# Substitutions in an antibody Fv directed at a BrnT family toxin

Target, a bacterial BrnT family toxin: MILFEWDKAKAETNRRKHGITFEESTTVFDDAYAVFREDRVIDGELRWHVIGVASNMTVLLVAHTLRDPSVGPDEVIRIISARVATRKEKILYDENRTKDLG

Starting Fv: VH: QVQLQQSGPRLVRPSQTLSLTCAISGDSVDSSGSQWSWIRQSPSRGLEWLGRTFYFFGWENDYAVSVKSRITVNPDTSRNQFTLQLNSVTPEDTALYYCARVKKSLYSSDNFYLDYWGQGTLVTVSS VL: QSALTQPASVSGSPGQSITISCTGTSSDVGDDLVVNWYQQHPDKAPKVLLYENYRRPSGVSSRFSGSKSGNTASLTISGLQAEDQADYHCSSVTDRRTMVFGGGTKLTVL

In silico complex, binder last:
């Protein structure tokens, strides 16, 4: 099971700045075509980007971290920020989605 | 916890359609985070992935190239199940058929694995 | 036979460590091989053992470990036990979003 967590103050700042709630951003993790990329290590923690389609059909970039599932039976994703994907990021997503047209 | 229960006929004649059902408990067939797959196993060919179906802004399917022209995987939300239909079968389609739940990787863009499997149904294609 | 090659059989004695290899043989599985491992006892469905080369689902013993070097993934079983006697399958997802399996490896515990 996937669990999500975040800093409440960051979530509110993100909503004001980008118009995206962290609740909405979690739905990109259900996108079968989501693009996952390692970003960088900050304070000993690997940060990730995911580019995916949220439930409202908007393509988002979501910065997050993953907690080691050895702490419990669930994987835990900590949302750091979420915004609408740029044109270049949308192109990357579209290329990934169409590369295996069966 | 998720459980998958298979049903369907065990003998199918050549040229007919093989049809199997997988009933789901502990999850929903139309859950946006879950995908559903069929696999078969034979002594000569080993494990073969056949395809998957999933709901994400509508129903989507991916099928293995080897069966793509003959296969359909259909969801049934009212009964919380999904079916395999394989048309125009030959004796080479004789195999042990499994259904499974698909789990998408959080660590790479295209990887997935099969975390819950049905019990298996041996289907013989013979006159 | 397919894009993934495994040895047909491996054997070991209780308490030993054994390794099963899975080698990518087709460009369709990409340059950076990512495999999942399944254990299958006789007359049973396969069950996921490792995913993403080395990650262990909850409930899988730490005796099972995975690694990757180049285009070869490896499953290592340490402290071999009689119940480890089974078939072991690797799988990967191709660039066309289809899953492929290796030919399987029969492990015999002597």
């Amino acid at each position: 099971m996937i669990l999500f967590e975040w800093d409440k103050a960051k979530a509110e700042t993100n909503r004001r700045k980008h118009g995206i709630t962290f609740e909405e951003s979690t739905t990109v993790f259900d996108d079968a075509y989501a693009v996952f990329r390692e970003d960088r290590v900050i304070d000993g923690e690997l940060r990730w980007h995911v580019i995916g389609v949220a439930s409202n059909m908007t393509v988002l970039l979501v910065a997050h971290t993953l907690r080691d599932p050895s702490v419990g039976p669930d994987e835990v994703i900590r949302i750091i920020s979420a915004r609408v994907a740029t044109r270049k990021e949308k192109i990357l997503y579209d290329e990934n989605r169409t590369k295996d047209l069966g | 916890q998720v459980q998958l229960q298979q049903s369907g006929p065990r003998l199918v004649r050549p040229s007919q359609t093989l049809s199997l059902t997988c009933a789901i408990s502990g999850d929903s067939v139309d859950s946006s985070g879950s995908q559903w797959s069929w696999i078969r196993q034979s002594p000569s060919r080993g494990l073969e992935w056949l395809g998957r179906t999933f709901y994400f802004f509508g129903w989507e399917n991916d099928y293995a190239v080897s069966v793509k022209s003959r296969i359909t995987v259909n969801p049934d939300t009212s009964r919380n199940q999904f079916t395999l239909q394989l048309n125009s079968v030959t004796p080479e389609d004789t195999a042990l058929y499994y259904c499974a739940r698909v789990k998408k990787s959080l660590y790479s863009s295209d990887n997935f694995y099969l975390d819950y499997w049905g019990q298996g149904t041996l289907v013989t294609v013979s006159s | 036979q397919s894009a993934l090659t495994q040895p047909a059989s491996v054997s070991g004695s209780p308490g030993q460590s054994i390794t099963i290899s899975c080698t990518g043989t087709s460009s369709d599985v990409g340059d950076d091989l990512v495999v999942n491992w399944y254990q299958q006892h006789p007359d049973k469905a396969p069950k996921v053992l490792l995913y993403e080369n080395y990650r262990r689902p909850s409930g899988v013993s730490s005796r099972f470990s995975g690694s990757k070097s180049g285009n070869t993934a490896s499953l290592t079983i340490s402290g071999l036990q009689a119940e480890d006697q089974a078939d072991y399958h690797c799988s990967s997802v191709t660039d066309r979003r289809t899953m492929v399996f290796g030919g399987g490896t029969k492990l015999t515990v002597l």

The site on the toxin combines nonpolar strand residues, including Ile2, Phe36, Trp48, Val53, Leu66 and Ile77, with acidic groups at Asp30, Asp31 and Glu75. It also takes in the loop residues Ala32 and Tyr33 and a polar stretch from Tyr93 to Asp100.

Residues are numbered sequentially along each chain, not by an antibody scheme. All structures here are computer models, and every outcome is a prediction from scoring them, not a measurement.

## Step 1: light-chain R97E

Light-chain Arg97, in CDR-L3, rests against target Tyr33 and Asp100 and hydrogen-bonds to the toxin backbone at Asn96 and Arg97. With glutamate here, the predicted effect is strongly negative. The variant cannot be placed reliably, perhaps because glutamate lacks arginine's reach and hydrogen-bond donors.

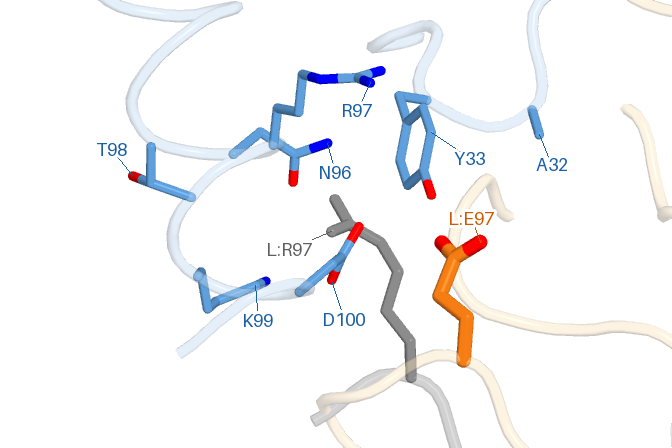
Light-chain R97E near target Tyr33, Asn96 and Asp100, with the old side chain gray, the new one orange and target residues blue. The close-ups each come from a single predicted structure, whose polar contacts are dashed; the text follows the consensus of the predictions, so the two can differ.

## Step 2: heavy-chain Y107D

Heavy-chain Tyr107, in CDR-H3, lies against target Trp48 and Leu66. Aspartate is predicted to destabilize the complex severely. No dependable binding geometry emerges, but a small charged group is probably a poor substitute for an aromatic ring on this nonpolar surface.

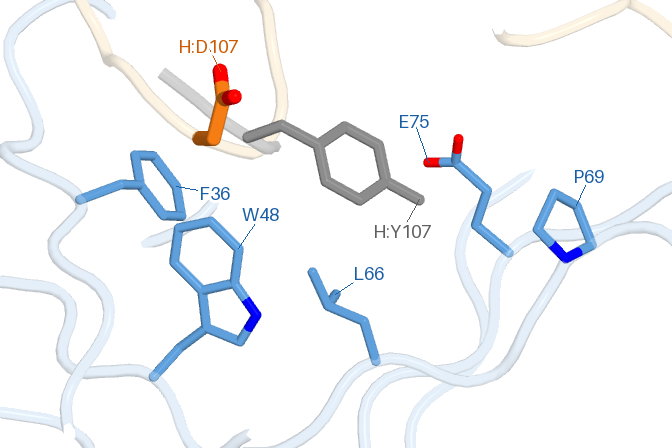
Heavy-chain Y107D, laid onto the earlier design's pose, with target Trp48, Leu66 and Glu75.

## Step 3: heavy-chain L106K

The neighboring heavy-chain Leu106 sits among target Ile2, Glu75 and Ile77. The lysine variant is far inferior by the score, and its position on the toxin is uncertain. Although Glu75 offers an opposite charge, leucine's compact, nonpolar fit against the isoleucines seems to matter more.

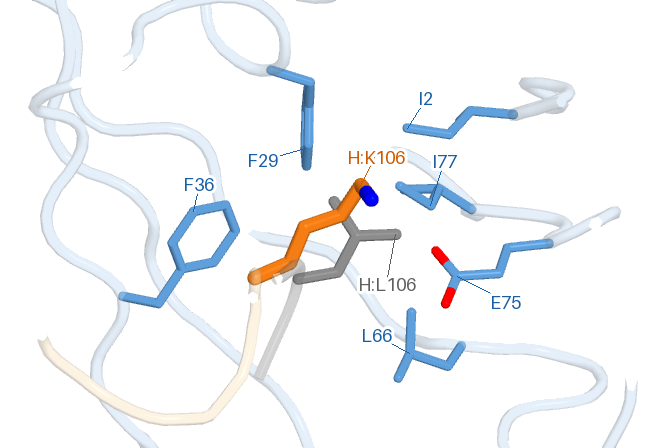
Heavy-chain L106K with target Ile2, Glu75 and Ile77.

## Step 4: light-chain R96H

Light-chain Arg96 hydrogen-bonds through its backbone to target Asp100. The predicted effect of histidine is neutral, so the starting design is retained. The histidine bonds to the backbone of target Lys99, while light-chain Arg97 gains a salt bridge to target Asp100 and heavy-chain Tyr107 a hydrogen bond to target Glu75. The original bond did not involve the arginine side chain, which may explain the tolerance.

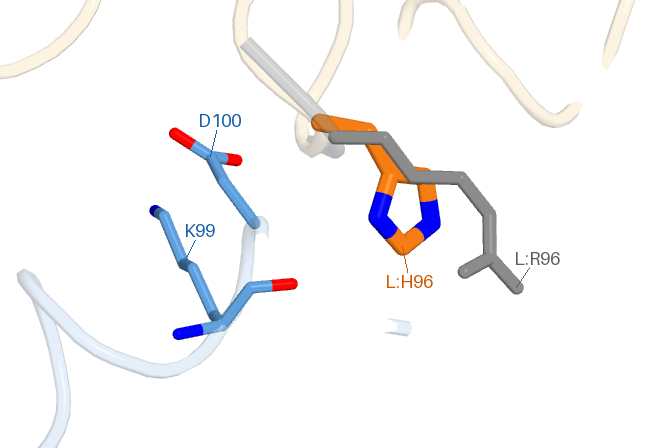
Light-chain R96H beside target Lys99 and Asp100.

## Step 5: heavy-chain F56H

Heavy-chain Phe56, in CDR-H2, touches target Asp31 and Val53. Histidine is predicted to stabilize the complex, and this variant becomes the best design so far. The new ring lies against target Tyr33 and hydrogen-bonds to Asp31 and Tyr93. Histidine keeps a flat aromatic shape while adding nitrogens that can pair with polar neighbors. That apparently outweighs losing the contact of heavy-chain Phe57 with target Ser55 and the salt bridge from heavy-chain Glu60 to target Arg97.

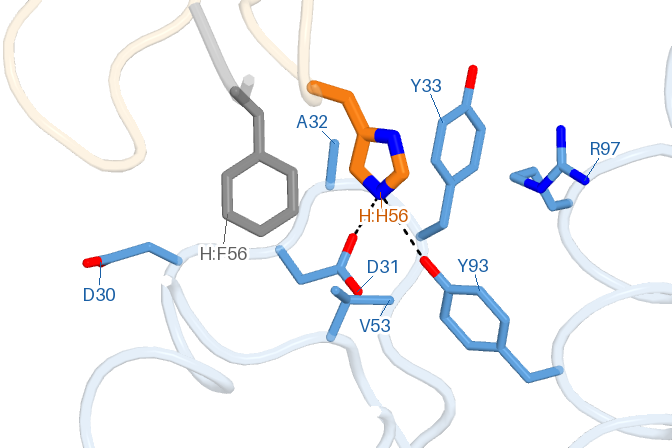
Heavy-chain F56H among target Asp31, Tyr33, Val53 and Tyr93.

## Step 6: heavy-chain F57M

With F56H carried forward, heavy-chain Phe57 contacts target Val53 and Met57. Replacing it with methionine has a negative predicted effect. The new side chain keeps both partners and adds target Ser55, and heavy-chain Glu60 regains its salt bridge. These contacts do not explain the decline; possibly a rigid ring fits better than a flexible chain.

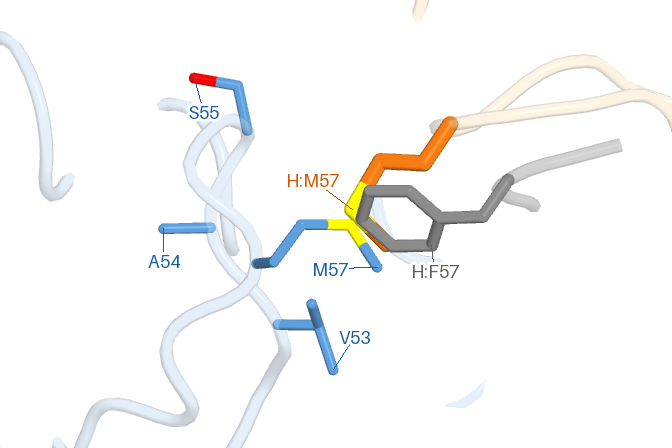
Heavy-chain F57M with target Val53, Ser55 and Met57.

## Step 7: heavy-chain S109W

Heavy-chain Ser109 hydrogen-bonds to the backbone of target Phe36. Tryptophan is predicted to destabilize the complex greatly. It touches target Val35 and bonds to Asn96, but the Phe36 bond disappears and heavy-chain Lys104 leaves target Asp31. The bulky ring likely disturbs a close approach that serine allows.

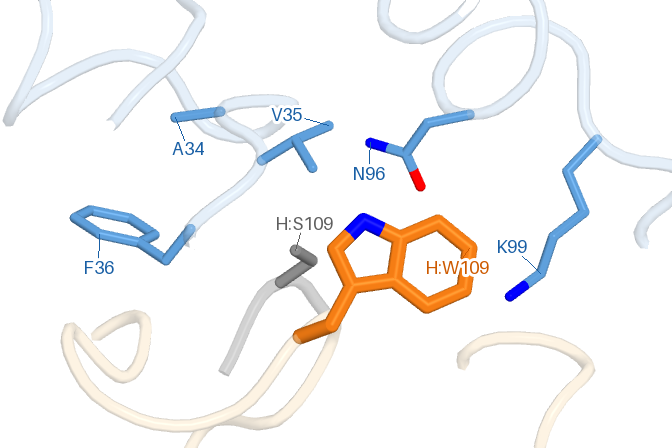
Heavy-chain S109W with target Val35, Phe36 and Asn96.

## Step 8: light-chain R55Y

Light-chain Arg55, in CDR-L2, only grazes target Pro69. The tyrosine variant is comparable by the score and is not kept. Its ring makes fuller contact with the proline, which appears to add little.

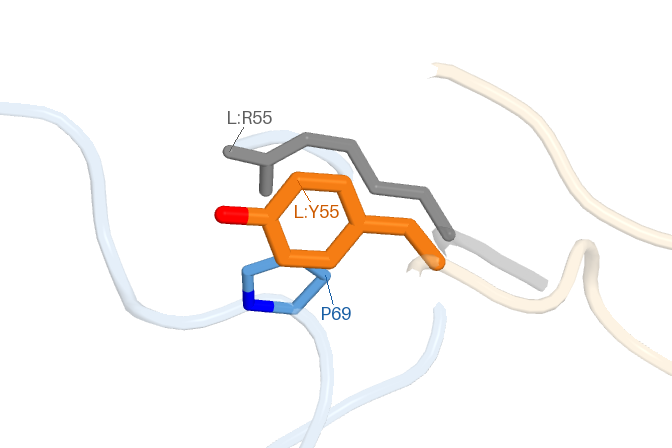
Light-chain R55Y beside target Pro69.

## Step 9: light-chain R97K

In the best design so far, light-chain Arg97 contacts target Tyr33 and Asp100 and bonds to the Asn96 backbone. Lysine has a large negative predicted effect, leaving no trustworthy model of the complex. Positive charge alone thus seems insufficient: arginine's flat guanidinium group can pack and donate hydrogen bonds in ways an amine cannot.

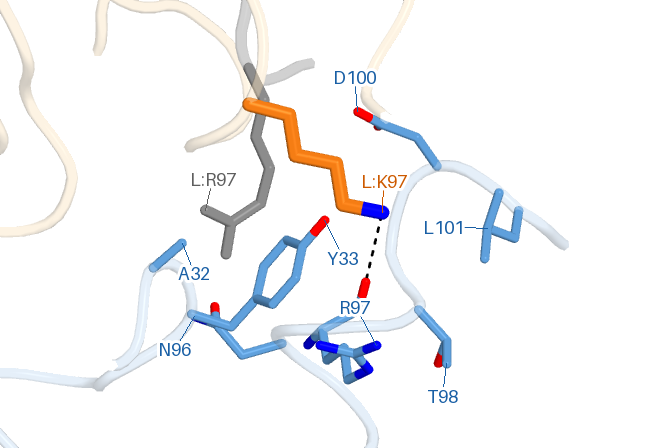
Light-chain R97K with target Tyr33, Asn96 and Asp100.

## Step 10: heavy-chain S105M

Heavy-chain Ser105 makes marginal contact with target Phe36. Methionine gives a design far inferior by the score, with no clear docking arrangement. So slight a contact cannot account for this; the serine may instead support the shape of CDR-H3.

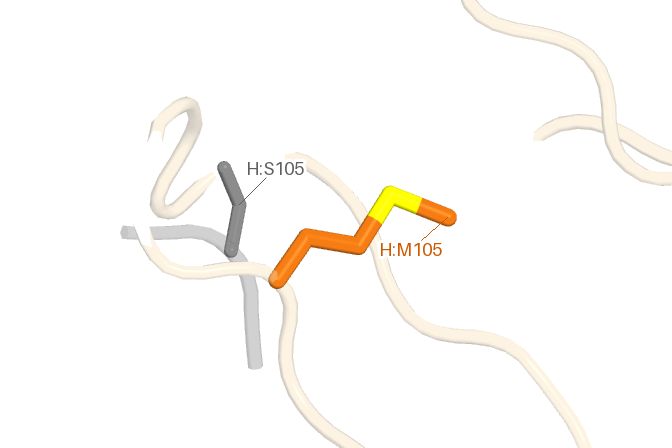
Heavy-chain S105M, with no target residue close enough to draw.

## Step 11: heavy-chain S32H

Heavy-chain Ser32, in CDR-H1, hydrogen-bonds to target Asp30. The predicted effect of histidine is sharply negative. It bonds instead to the target backbone at Thr27 and Val53 and touches Ala54 and Ser55, while heavy-chain Lys104 loses target Asp31. The larger side chain probably gains these contacts by shifting the Fv out of a better fit.

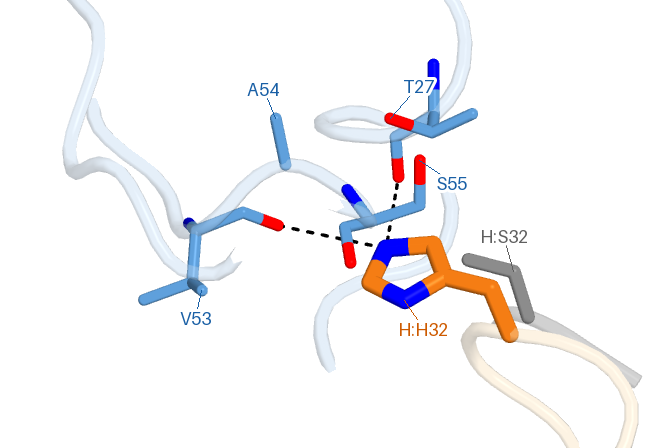
Heavy-chain S32H, with the old binder laid onto the new pose, near target Thr27, Val53, Ala54 and Ser55.

## Step 12: heavy-chain E60H

Heavy-chain Glu60 both touches and hydrogen-bonds to target Tyr33. Histidine is predicted to destabilize the complex. It keeps the packing but loses the bond. Heavy-chain His56 also changes partners, trading its bonds to target Asp31 and Tyr93 for one to the Val53 backbone, which suggests that glutamate helps organize this polar network.

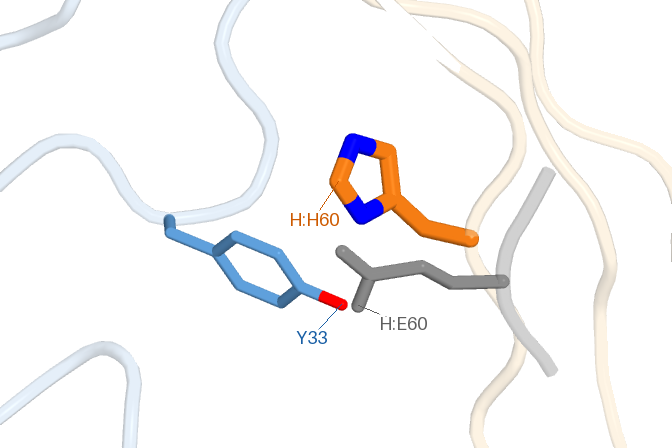
Heavy-chain E60H beside target Tyr33.

## Step 13: heavy-chain L106Y

Heavy-chain Leu106 now nestles among target Ile2, Phe36, Glu75 and Ile77. With tyrosine, the design is much inferior by the score, and its orientation is unresolved. Taken with L106K, this points to a space suited to leucine's size and nonpolar character.

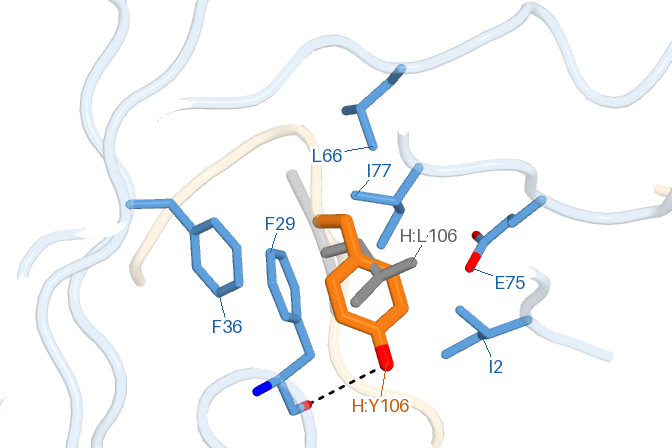
Heavy-chain L106Y among target Ile2, Phe36, Glu75 and Ile77.

## Step 14: heavy-chain S105V

Valine replaces heavy-chain Ser105, which just brushes target Phe36. The predicted effect is strongly negative. Valine finds no consistent partner. Heavy-chain Tyr107 gains target Phe36 and His64, but heavy-chain Ser32 loses its bond to target Asp30, and heavy-chain Lys104 loses target Asp31 and Ala34. As with methionine, a larger, nonpolar residue may distort the loop.

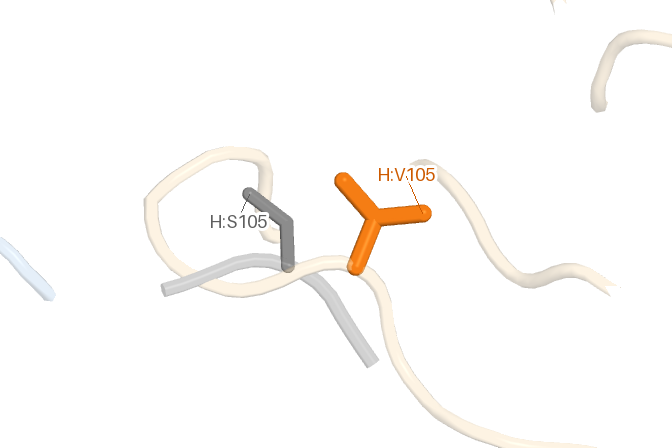
Heavy-chain S105V, with no target residue near enough to show.

## Step 15: light-chain S58T

Light-chain Ser58 scarcely reaches target Pro73. Threonine is predicted to leave stability essentially unchanged and is not adopted. It only skims target Gly72 and Pro73, as might be expected at a tolerant edge. Elsewhere, heavy-chain Lys103 gains a salt bridge to target Glu75, and heavy-chain Lys104 loses target Asp31.

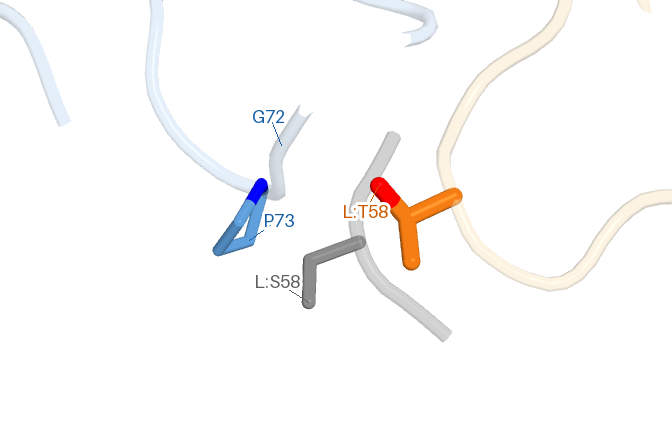
Light-chain S58T beside target Gly72 and Pro73.

## Step 16: heavy-chain K104S

Heavy-chain Lys104 lies along target Asp31, Ala32 and Ala34. Shortening it to serine is predicted to destabilize the complex severely. No reliable structure results, but serine is presumably too short to cover the surface that lysine spans.

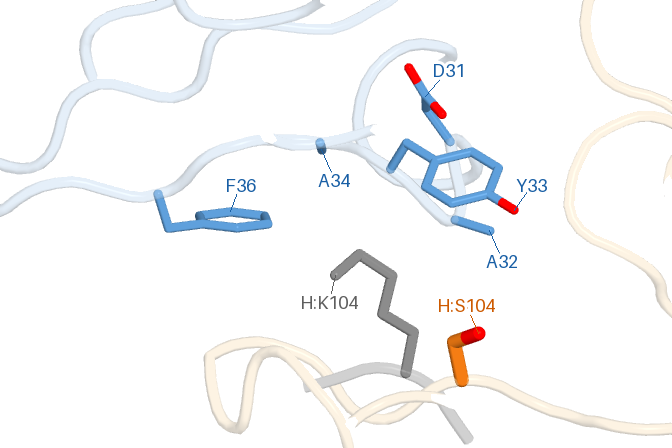
Heavy-chain K104S with target Asp31, Ala32 and Ala34.

## Step 17: light-chain R97Q

Glutamine takes the place of light-chain Arg97, the partner of target Tyr33, Asn96 and Asp100. The variant is far inferior by the score, and its binding mode remains undefined. A neutral hydrogen-bond donor also falls short, suggesting that arginine's length, shape and charge work together.

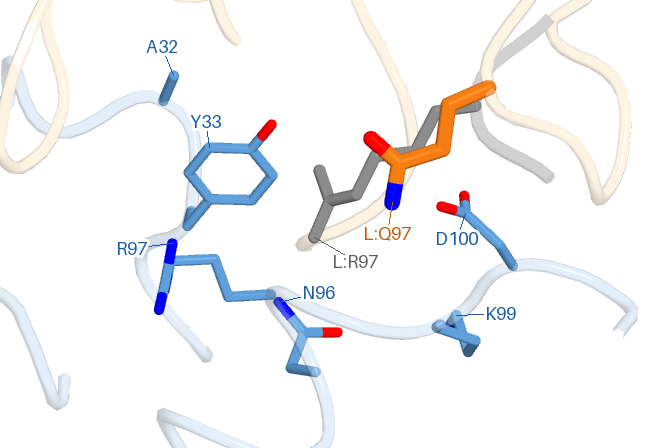
Light-chain R97Q with target Tyr33, Asn96 and Asp100.

## Step 18: heavy-chain Y107W

Heavy-chain Tyr107 still rests on target Trp48 and Leu66. The predicted effect of tryptophan is positive, and the substitution is kept. Its indole retains Leu66, gives up Trp48 and hydrogen-bonds to target Glu75. Heavy-chain Lys104 exchanges contact with target Ala34 for a bond to the Phe29 backbone, and light-chain Arg55 gains a salt bridge to target Asp68. Unlike aspartate, tryptophan offers both a broad nonpolar face and a donor, which likely suits a hydrophobic patch bordered by an acid.

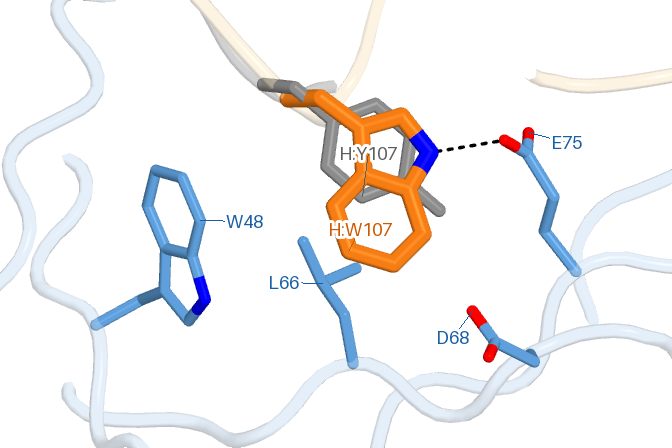
Heavy-chain Y107W with target Trp48, Leu66, Asp68 and Glu75.

## The design with heavy-chain F56H and Y107W

The best design overall carries these two substitutions. It is far superior to the starting Fv by the score, and its interface is predicted with confidence.

Final Fv: VH: QVQLQQSGPRLVRPSQTLSLTCAISGDSVDSSGSQWSWIRQSPSRGLEWLGRTFYHFGWENDYAVSVKSRITVNPDTSRNQFTLQLNSVTPEDTALYYCARVKKSLWSSDNFYLDYWGQGTLVTVSS VL: QSALTQPASVSGSPGQSITISCTGTSSDVGDDLVVNWYQQHPDKAPKVLLYENYRRPSGVSSRFSGSKSGNTASLTISGLQAEDQADYHCSSVTDRRTMVFGGGTKLTVL

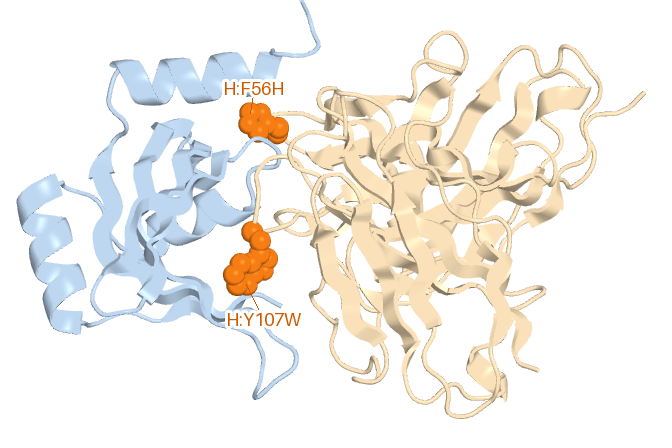
The whole final complex, with the target pale blue, the binder pale orange and the side chains from heavy-chain F56H and Y107W as orange spheres.

## What this target wants from a binder

The predictions favor a CDR-H3 that fits the toxin's nonpolar strands closely. That means leucine at heavy-chain 106 against target Ile2, Phe36 and Ile77, and an aromatic residue at heavy-chain 107, preferably tryptophan, reaching target Leu66 and Glu75. Around them, the preferred heavy-chain residues are a long lysine at 104 and small serines at 105 and 109.

Along target Asp30 to Tyr33, the models favor hydrogen-bonding partners: heavy-chain Ser32, His56 and Glu60. Nearby, the ring of heavy-chain Phe57 covers target Val53 and Met57. At light-chain 97, arginine links target Tyr33 to the stretch from Asn96 to Asp100, and none of the replacements tried comes close.

The predictions argue against putting charge at heavy-chain 106 or 107, a bulky ring at 106, a short residue at 104, or larger residues at 32, 105 and 109, even when they bring new contacts. Light-chain 55, 58 and 96 each tolerate the one substitution tried, without a clear predicted gain.